# Fitting a minibinder to a Bacillales PCI domain-containing protein

How can a small protein cover nonpolar side chains that lie among positive charges and serine hydroxyls? This site on a PCI domain-containing protein from Bacillales poses that problem, since burying hydrocarbon can also strip water from its polar neighbors. The structures and outcomes described here are all computed, with no affinity measured.

Target sequence: MEKELLYQRVQSMIISSAKKPKYSALSTVKIADLFGVKPDIIEDMLQELINEGRLRKDKLTEAPNYEVYSLP

Starting minibinder, 80 residues: SLLAILKAREIVEAKIKKLEALGDPSKKTLRKTAKSIEKALRENGLSEVVEKARKEDPGLDDNEHIEMIRMKLDRLAKSQ

Predicted structure:
Amino acid sequence: MEKELLYQRVQSMIISSAKKPKYSALSTVKIADLFGVKPDIIEDMLQELINEGRLRKDKLTEAPNYEVYSLP
Amino acid sequence: SLLAILKAREIVEAKIKKLEALGDPSKKTLRKTAKSIEKALRENGLSEVVEKARKEDPGLDDNEHIEMIRMKLDRLAKSQ
Repeated sequence: MEKELLYQRVQSMIISSAKKPKYSALSTVKIADLFGVKPDIIEDMLQELINEGRLRKDKLTEAPNYEVYSLP
Repeated sequence: SLLAILKAREIVEAKIKKLEALGDPSKKTLRKTAKSIEKALRENGLSEVVEKARKEDPGLDDNEHIEMIRMKLDRLAKSQ
């Protein structure tokens, strides 16, 4: 499973968003299914990208209340 | 077929790169791009990919829908 490919897909969704501010709300479970891996693998890679300062994780407090990813 | 899948991937990739170059696409532009991608997939015999993406995730924004289609095509190409 390639962390750089995951980063490129998430970055692309964020950059191409029409939302202000830009974020991606696609679930890690769905991403994992599309890559054919366990969700834990996707969650770990996303956390690595966050730790490296390449992604930011936020929680929406509005409806719906869930986790989203944005660029720093 | 593998050829159809690879052709669709090239079309989708090119359209995604254009959206990235815009940097701030309008909702109208995203909608038109999503529809163009769906049409291209149907013309290449891949309408089931479009139907499955819409059925499984009907509430996605158009940019997320487009990327979902790209990832589904990537998975299909690897399974060939």

Each variant is made from, and compared with, the best design so far, called the working design. All changes are in the binder.

## E56W and N63Y

Q: What happens when aromatic rings replace E56 in helix 3 and N63 in helix 4?

A: Predicted binding is much weaker. In the starting design, E56 forms a salt bridge with target K30, while N63 hydrogen-bonds to the backbone of target M13 and rests against S16 and S17. The variant cannot be placed reliably on the target. Lost polar contacts or added bulk could be responsible, and neither change can be blamed alone.

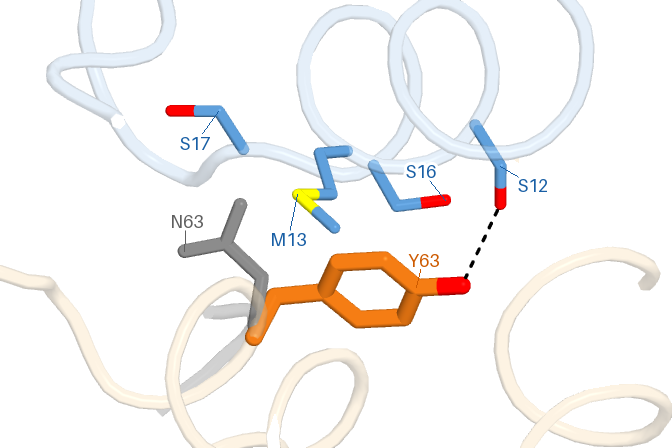
N63Y near target S12, M13, S16 and S17, with the old side chain gray, the new one orange and target residues blue. The close-ups each come from a single predicted structure, whose polar contacts are dashed; the discussion ignores those that don't recur across predictions.

## M68I

Q: How does branched isoleucine compare with flexible M68 in helix 4?

A: Predicted affinity increases greatly, and M68I enters the working design. Methionine lies against target K30 and L34, whereas isoleucine meets target L26 and L34. A compact hydrocarbon plausibly suits this leucine pair. Elsewhere, binder D57 and E64 gain packing on target K30 and M13, respectively, while binder L60 slips off target L26.

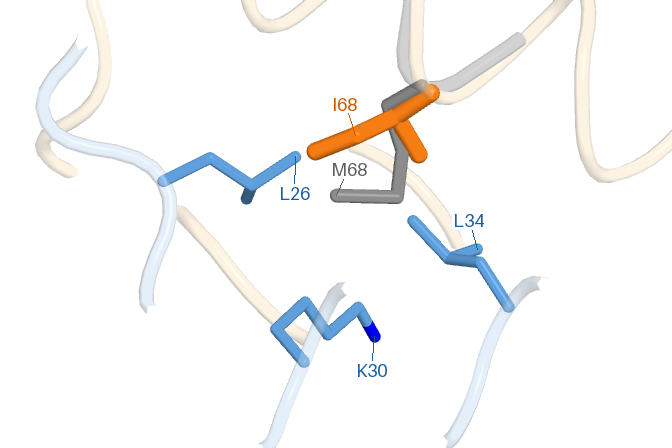
M68I beside target L26, K30 and L34.

## D24E

Q: Does it matter if loop residue D24 grows by one carbon and keeps its charge?

A: The variant is disfavored by the calculation. Aspartate pairs with target K20 and K22, but glutamate pairs only with K20. The backbone of binder G23 gains a hydrogen bond to target K22, apparently too little compensation. The shorter acid seems better placed between these lysines.

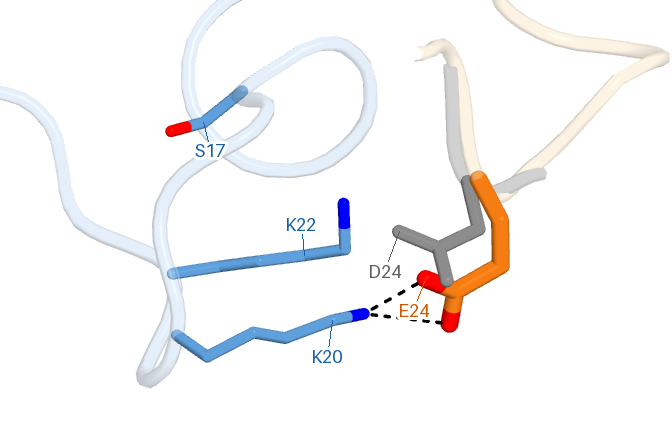
D24E with target S17, K20 and K22.

## E20N

Q: What if E20 in helix 1 becomes a shorter, neutral asparagine?

A: Predicted binding is about the same, so the working design keeps E20. Both side chains hydrogen-bond to target S12, suggesting that this contact needs no charge.

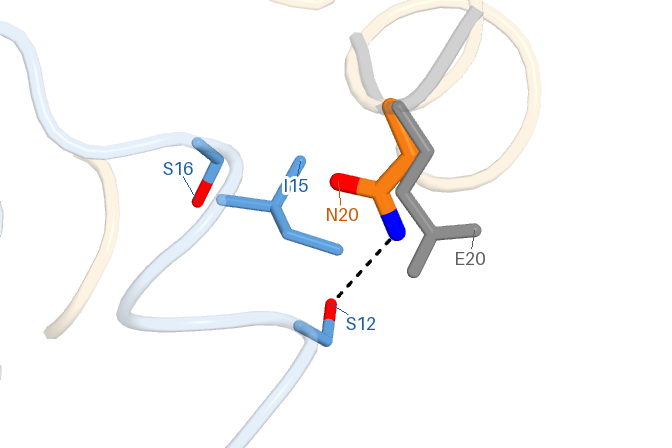
E20N near target S12, I15 and S16.

## E67Y

Q: How does tyrosine fare in place of E67 in helix 4?

A: It is far inferior by the score. Glutamate lies against target R9 and M13 and forms a salt bridge with R9. Tyrosine contacts target S12 and M13 instead, and binder M71 also loses touch with target R9. The large ring may fit poorly, though the contacts cannot separate shape from lost charge.

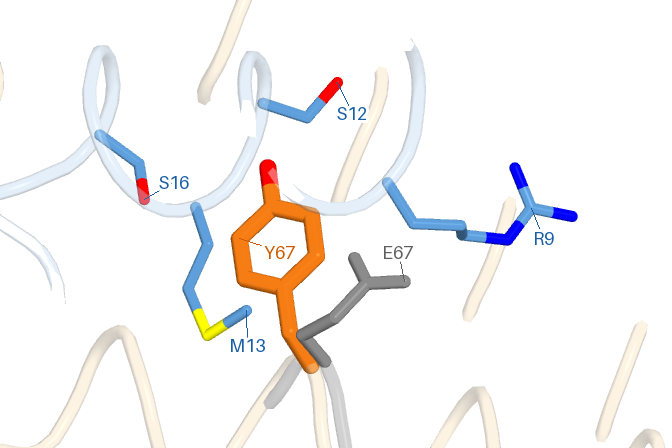
E67Y among target R9, S12, M13 and S16.

## M71I

Q: What does isoleucine do in place of M71, also in helix 4?

A: Predicted affinity is essentially unchanged, and the change is not adopted. Either residue covers target R9, L34 and F35. Binder L60 and R75 gain packing on target L26 and F35, respectively, and binder E67 gains a hydrogen bond to target S12, all without a net benefit.

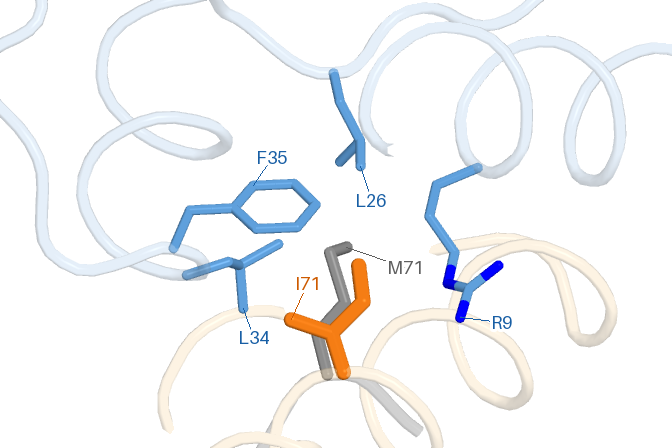
M71I with target R9, L26, L34 and F35.

## L19D

Q: What follows when aspartate replaces L19 in helix 1?

A: Predicted affinity decreases. Leucine only grazes target S16, and aspartate has no lasting target contact. Binder N63 gains a hydrogen bond to target S16, but binder E64 and E67 lose packing on target M13 and R9, respectively. The effect may be indirect, with the new charge disturbing how the binder's helices sit together.

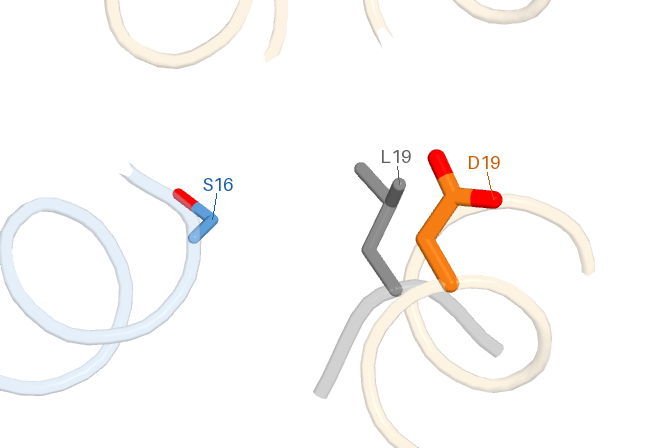
L19D next to target S16.

## E67I

Q: Suppose E67 in helix 4 becomes isoleucine: how does the design respond?

A: The calculation strongly disfavors it. Isoleucine retains packing on target R9 and M13 and adds S12, while binder L60 regains target L26. The salt bridge to target R9 disappears, however, and isoleucine's side chain cannot hydrogen-bond. Pure hydrocarbon may be a poor match for these partly polar surroundings.

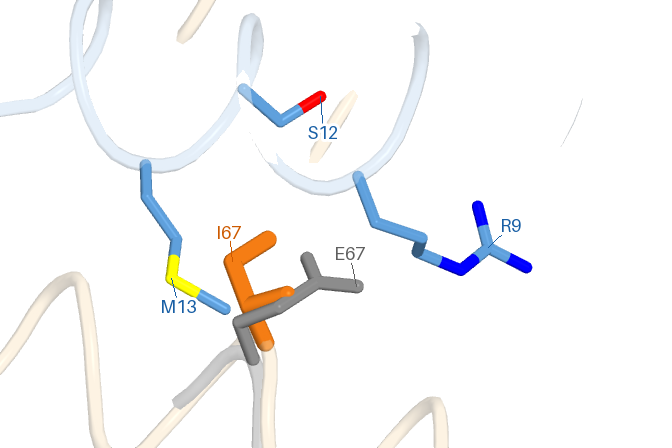
E67I beside target R9, S12 and M13.

## E20T and M71I

Q: What comes of pairing threonine at 20 in helix 1 with isoleucine at 71 in helix 4?

A: Predicted binding is stronger, and both changes join the working design. Position 20 trades its hydrogen bond to target S12 for packing on I15, which may suit threonine's methyl group. I71 keeps methionine's partners, the gains seen with M71I alone return, and binder K72 moves away from target L34 and the like-charged K30. Since M71I alone is neutral, the benefit seems to come from E20T or from the combination.

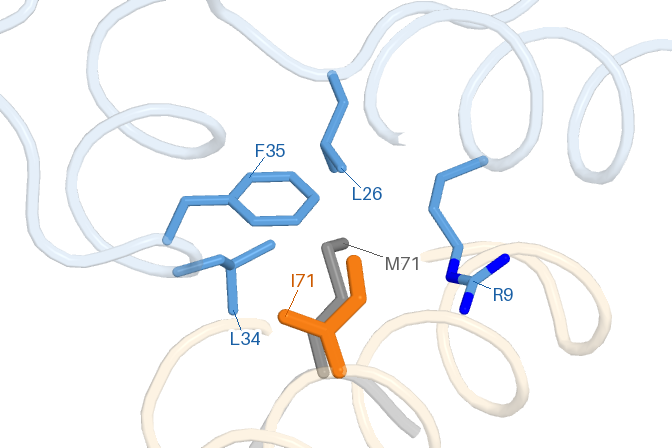
M71I near target R9, L26, L34 and F35.

## P25N and L30F

Q: What if loop residue P25 becomes asparagine while L30 in helix 2 becomes phenylalanine?

A: Predicted affinity decreases sharply. In the working design, P25 rests on target S16 and L30 on target A18. The variant yields no trustworthy bound arrangement, so its contacts are unknown. A looser loop or a crowding ring might explain the result.

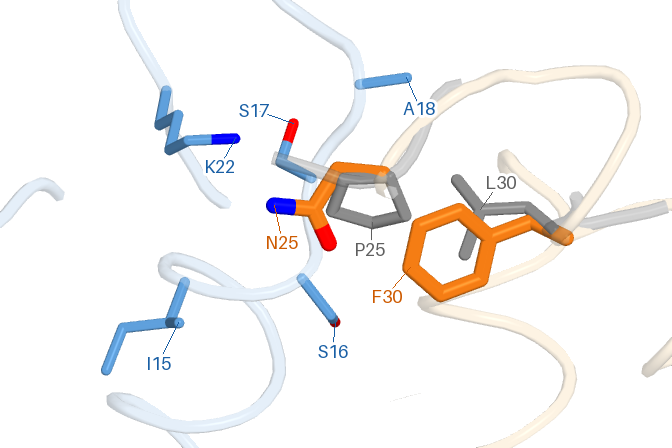
P25N and L30F with target I15, S16, S17, A18 and K22.

## I71Y

Q: How does tyrosine compare with I71 in helix 4?

A: Predicted binding is far weaker. Tyrosine touches the same target residues, R9, L34 and F35, but its neighbors shift. Binder E67 loses its packing and salt bridge with target R9, binder R70 loses a hydrogen bond to target S12, and binder K72 again approaches target K30. The ring probably takes more room than methionine or isoleucine and displaces nearby contacts.

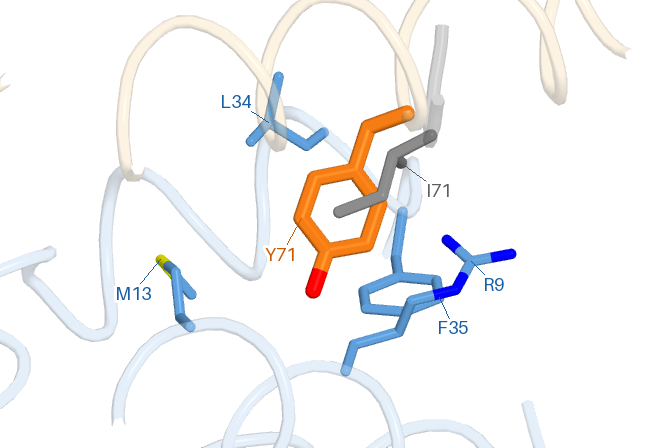
I71Y among target R9, M13, L34 and F35.

## D24K and L30K

Q: What is the effect of lysines at loop position 24 and helix 2 position 30?

A: The variant is heavily disfavored by the calculation. D24 pairs with target K20 and K22, and L30 covers target A18, but with the lysines no dependable complex emerges. Repulsion at position 24 is a reasonable inference, although L30K may also contribute.

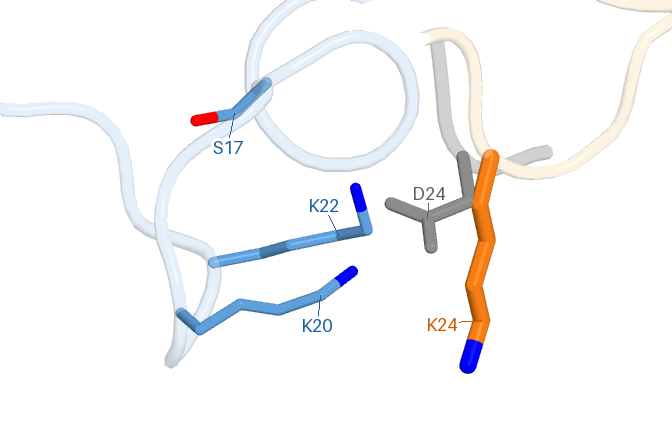
D24K with target S17, K20 and K22, the variant overlaid on the earlier design's pose.

## E67H

Q: What happens with histidine in place of E67 in helix 4?

A: It is superior by the score and joins the working design. Glutamate's contacts with target R9 and hydrogen bond to S12 give way to packing on S12 and a hydrogen bond to S16, with M13 still covered. Binder N63 also gains a hydrogen bond to target S16. Binder E64 gains a salt bridge with target K19 and packing on A25, while binder L60 loosens from target L26.

The salt bridge from position 67 is therefore dispensable here. Histidine, smaller than tyrosine and more polar than isoleucine, may better match the target's serines, although those variants come from an earlier working design.

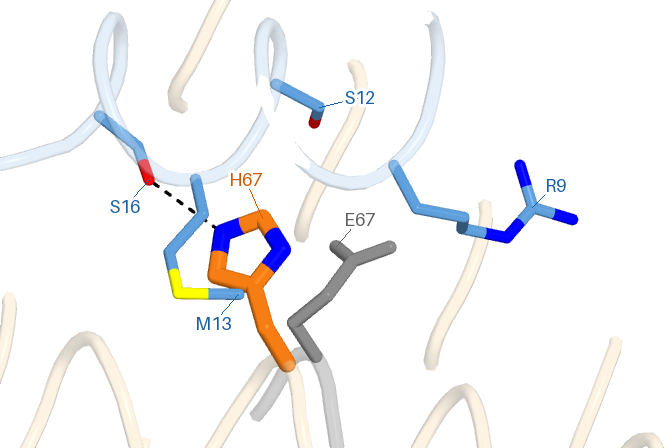
E67H beside target R9, S12, M13 and S16.

## L60I

Q: Does it matter if loop residue L60 becomes its isomer, isoleucine?

A: The two are about level by the score, and L60 stays. Leucine only brushes target A25 and L26, and isoleucine only L26, consistent with a peripheral role. Binder E64 exchanges packing on target A25 for M13.

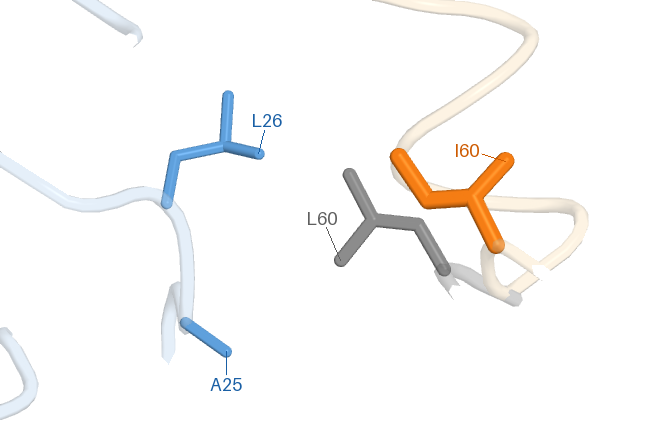
L60I near target A25 and L26.

## T20E

Q: What if T20 in helix 1 returns to glutamate?

A: Predicted affinity hardly moves, and T20 stays. Both residues now lie against target S12 and I15, and glutamate adds a hydrogen bond to S12. Binder I71 regains contact with target R9, while binder K72 nears the like-charged target K30. These effects may cancel, and threonine has no clear advantage in this setting.

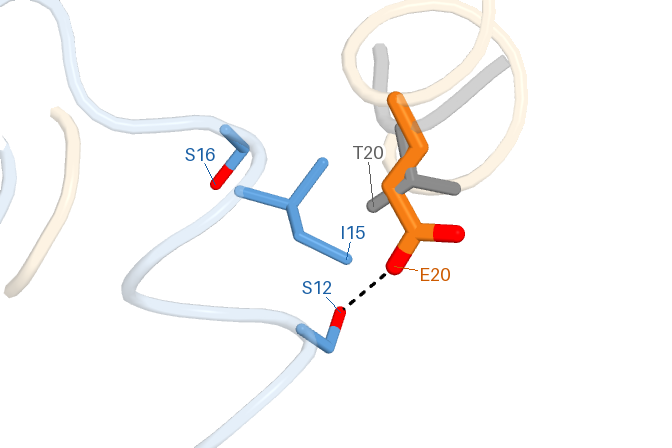
T20E with target S12, I15 and S16.

## E64Q and I71L

Q: How does helix 4 fare with glutamine at 64 and leucine at 71?

A: Predicted binding is weaker. E64 forms a salt bridge with target K19, hydrogen-bonds to the A25 backbone and lies against A25 and L26, whereas glutamine merely skims the latter pair. Leucine keeps target L34 and F35 and adds R9. Binder R75 loses its hydrogen bond to the target L34 backbone and its packing on F35. The binder's own R9 approaches target R9, and binder K72 nears target K30. Losing E64's contacts is a plausible cause, but neither change is tested alone.

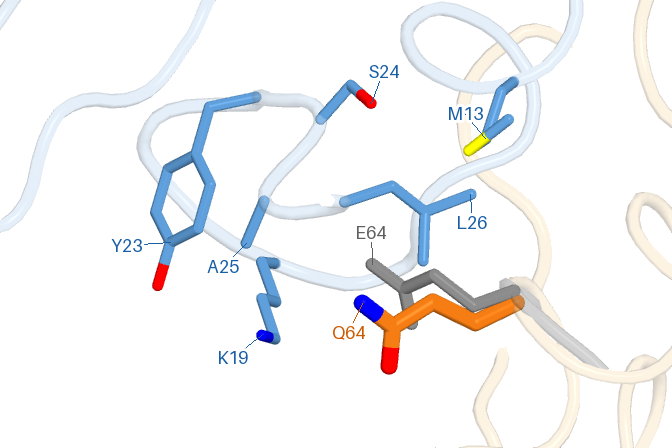
E64Q among target M13, K19, Y23, S24, A25 and L26.

## The design with E20T, E67H, M68I and M71I

The best design overall carries these four changes. Its predicted binding is much stronger than the starting design's, and its interface is modelled with confidence.

Final sequence: SLLAILKAREIVEAKIKKLTALGDPSKKTLRKTAKSIEKALRENGLSEVVEKARKEDPGLDDNEHIHIIRIKLDRLAKSQ

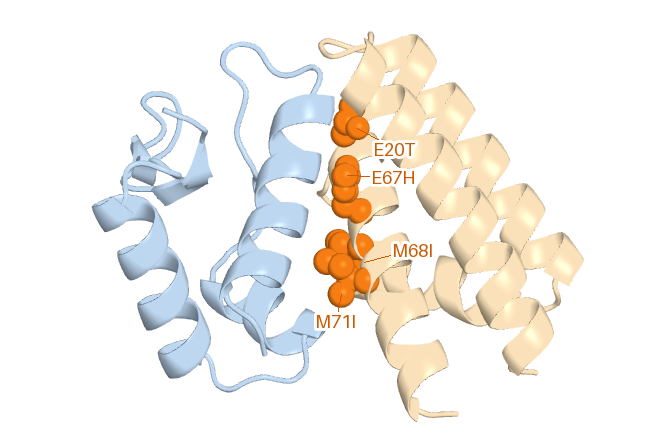
The final complex, with the target pale blue, the binder pale orange and side chains that differ from the start as orange spheres.

## What this target wants from a binder

The predictions favor an interface built on binder helix 4. Isoleucine at 68, against target L26 and L34, gives the clearest gain, and a medium-sized nonpolar residue at 71 covers target L34 and F35. Polar residues complete this face: binder H67 and N63 bond to target S16, binder E64 to target K19 and the A25 backbone, binder D74 to target R9, and binder R75 to the backbone of target D33 and L34.

Around that helix, the favored design meets lysines with acids: a short D24 for target K20 and K22, E56 and D57 for target K30, and D61 for target K19. Binder positions 20 and 60 tolerate the modest changes tried.

The calculation disfavors tyrosine at 67 or 71, isoleucine at 67, aspartate at 19 and a longer acid at 24. It also disfavors the paired changes tried at 56 and 63, 25 and 30, 24 and 30, and 64 and 71, without showing which member of each pair matters more.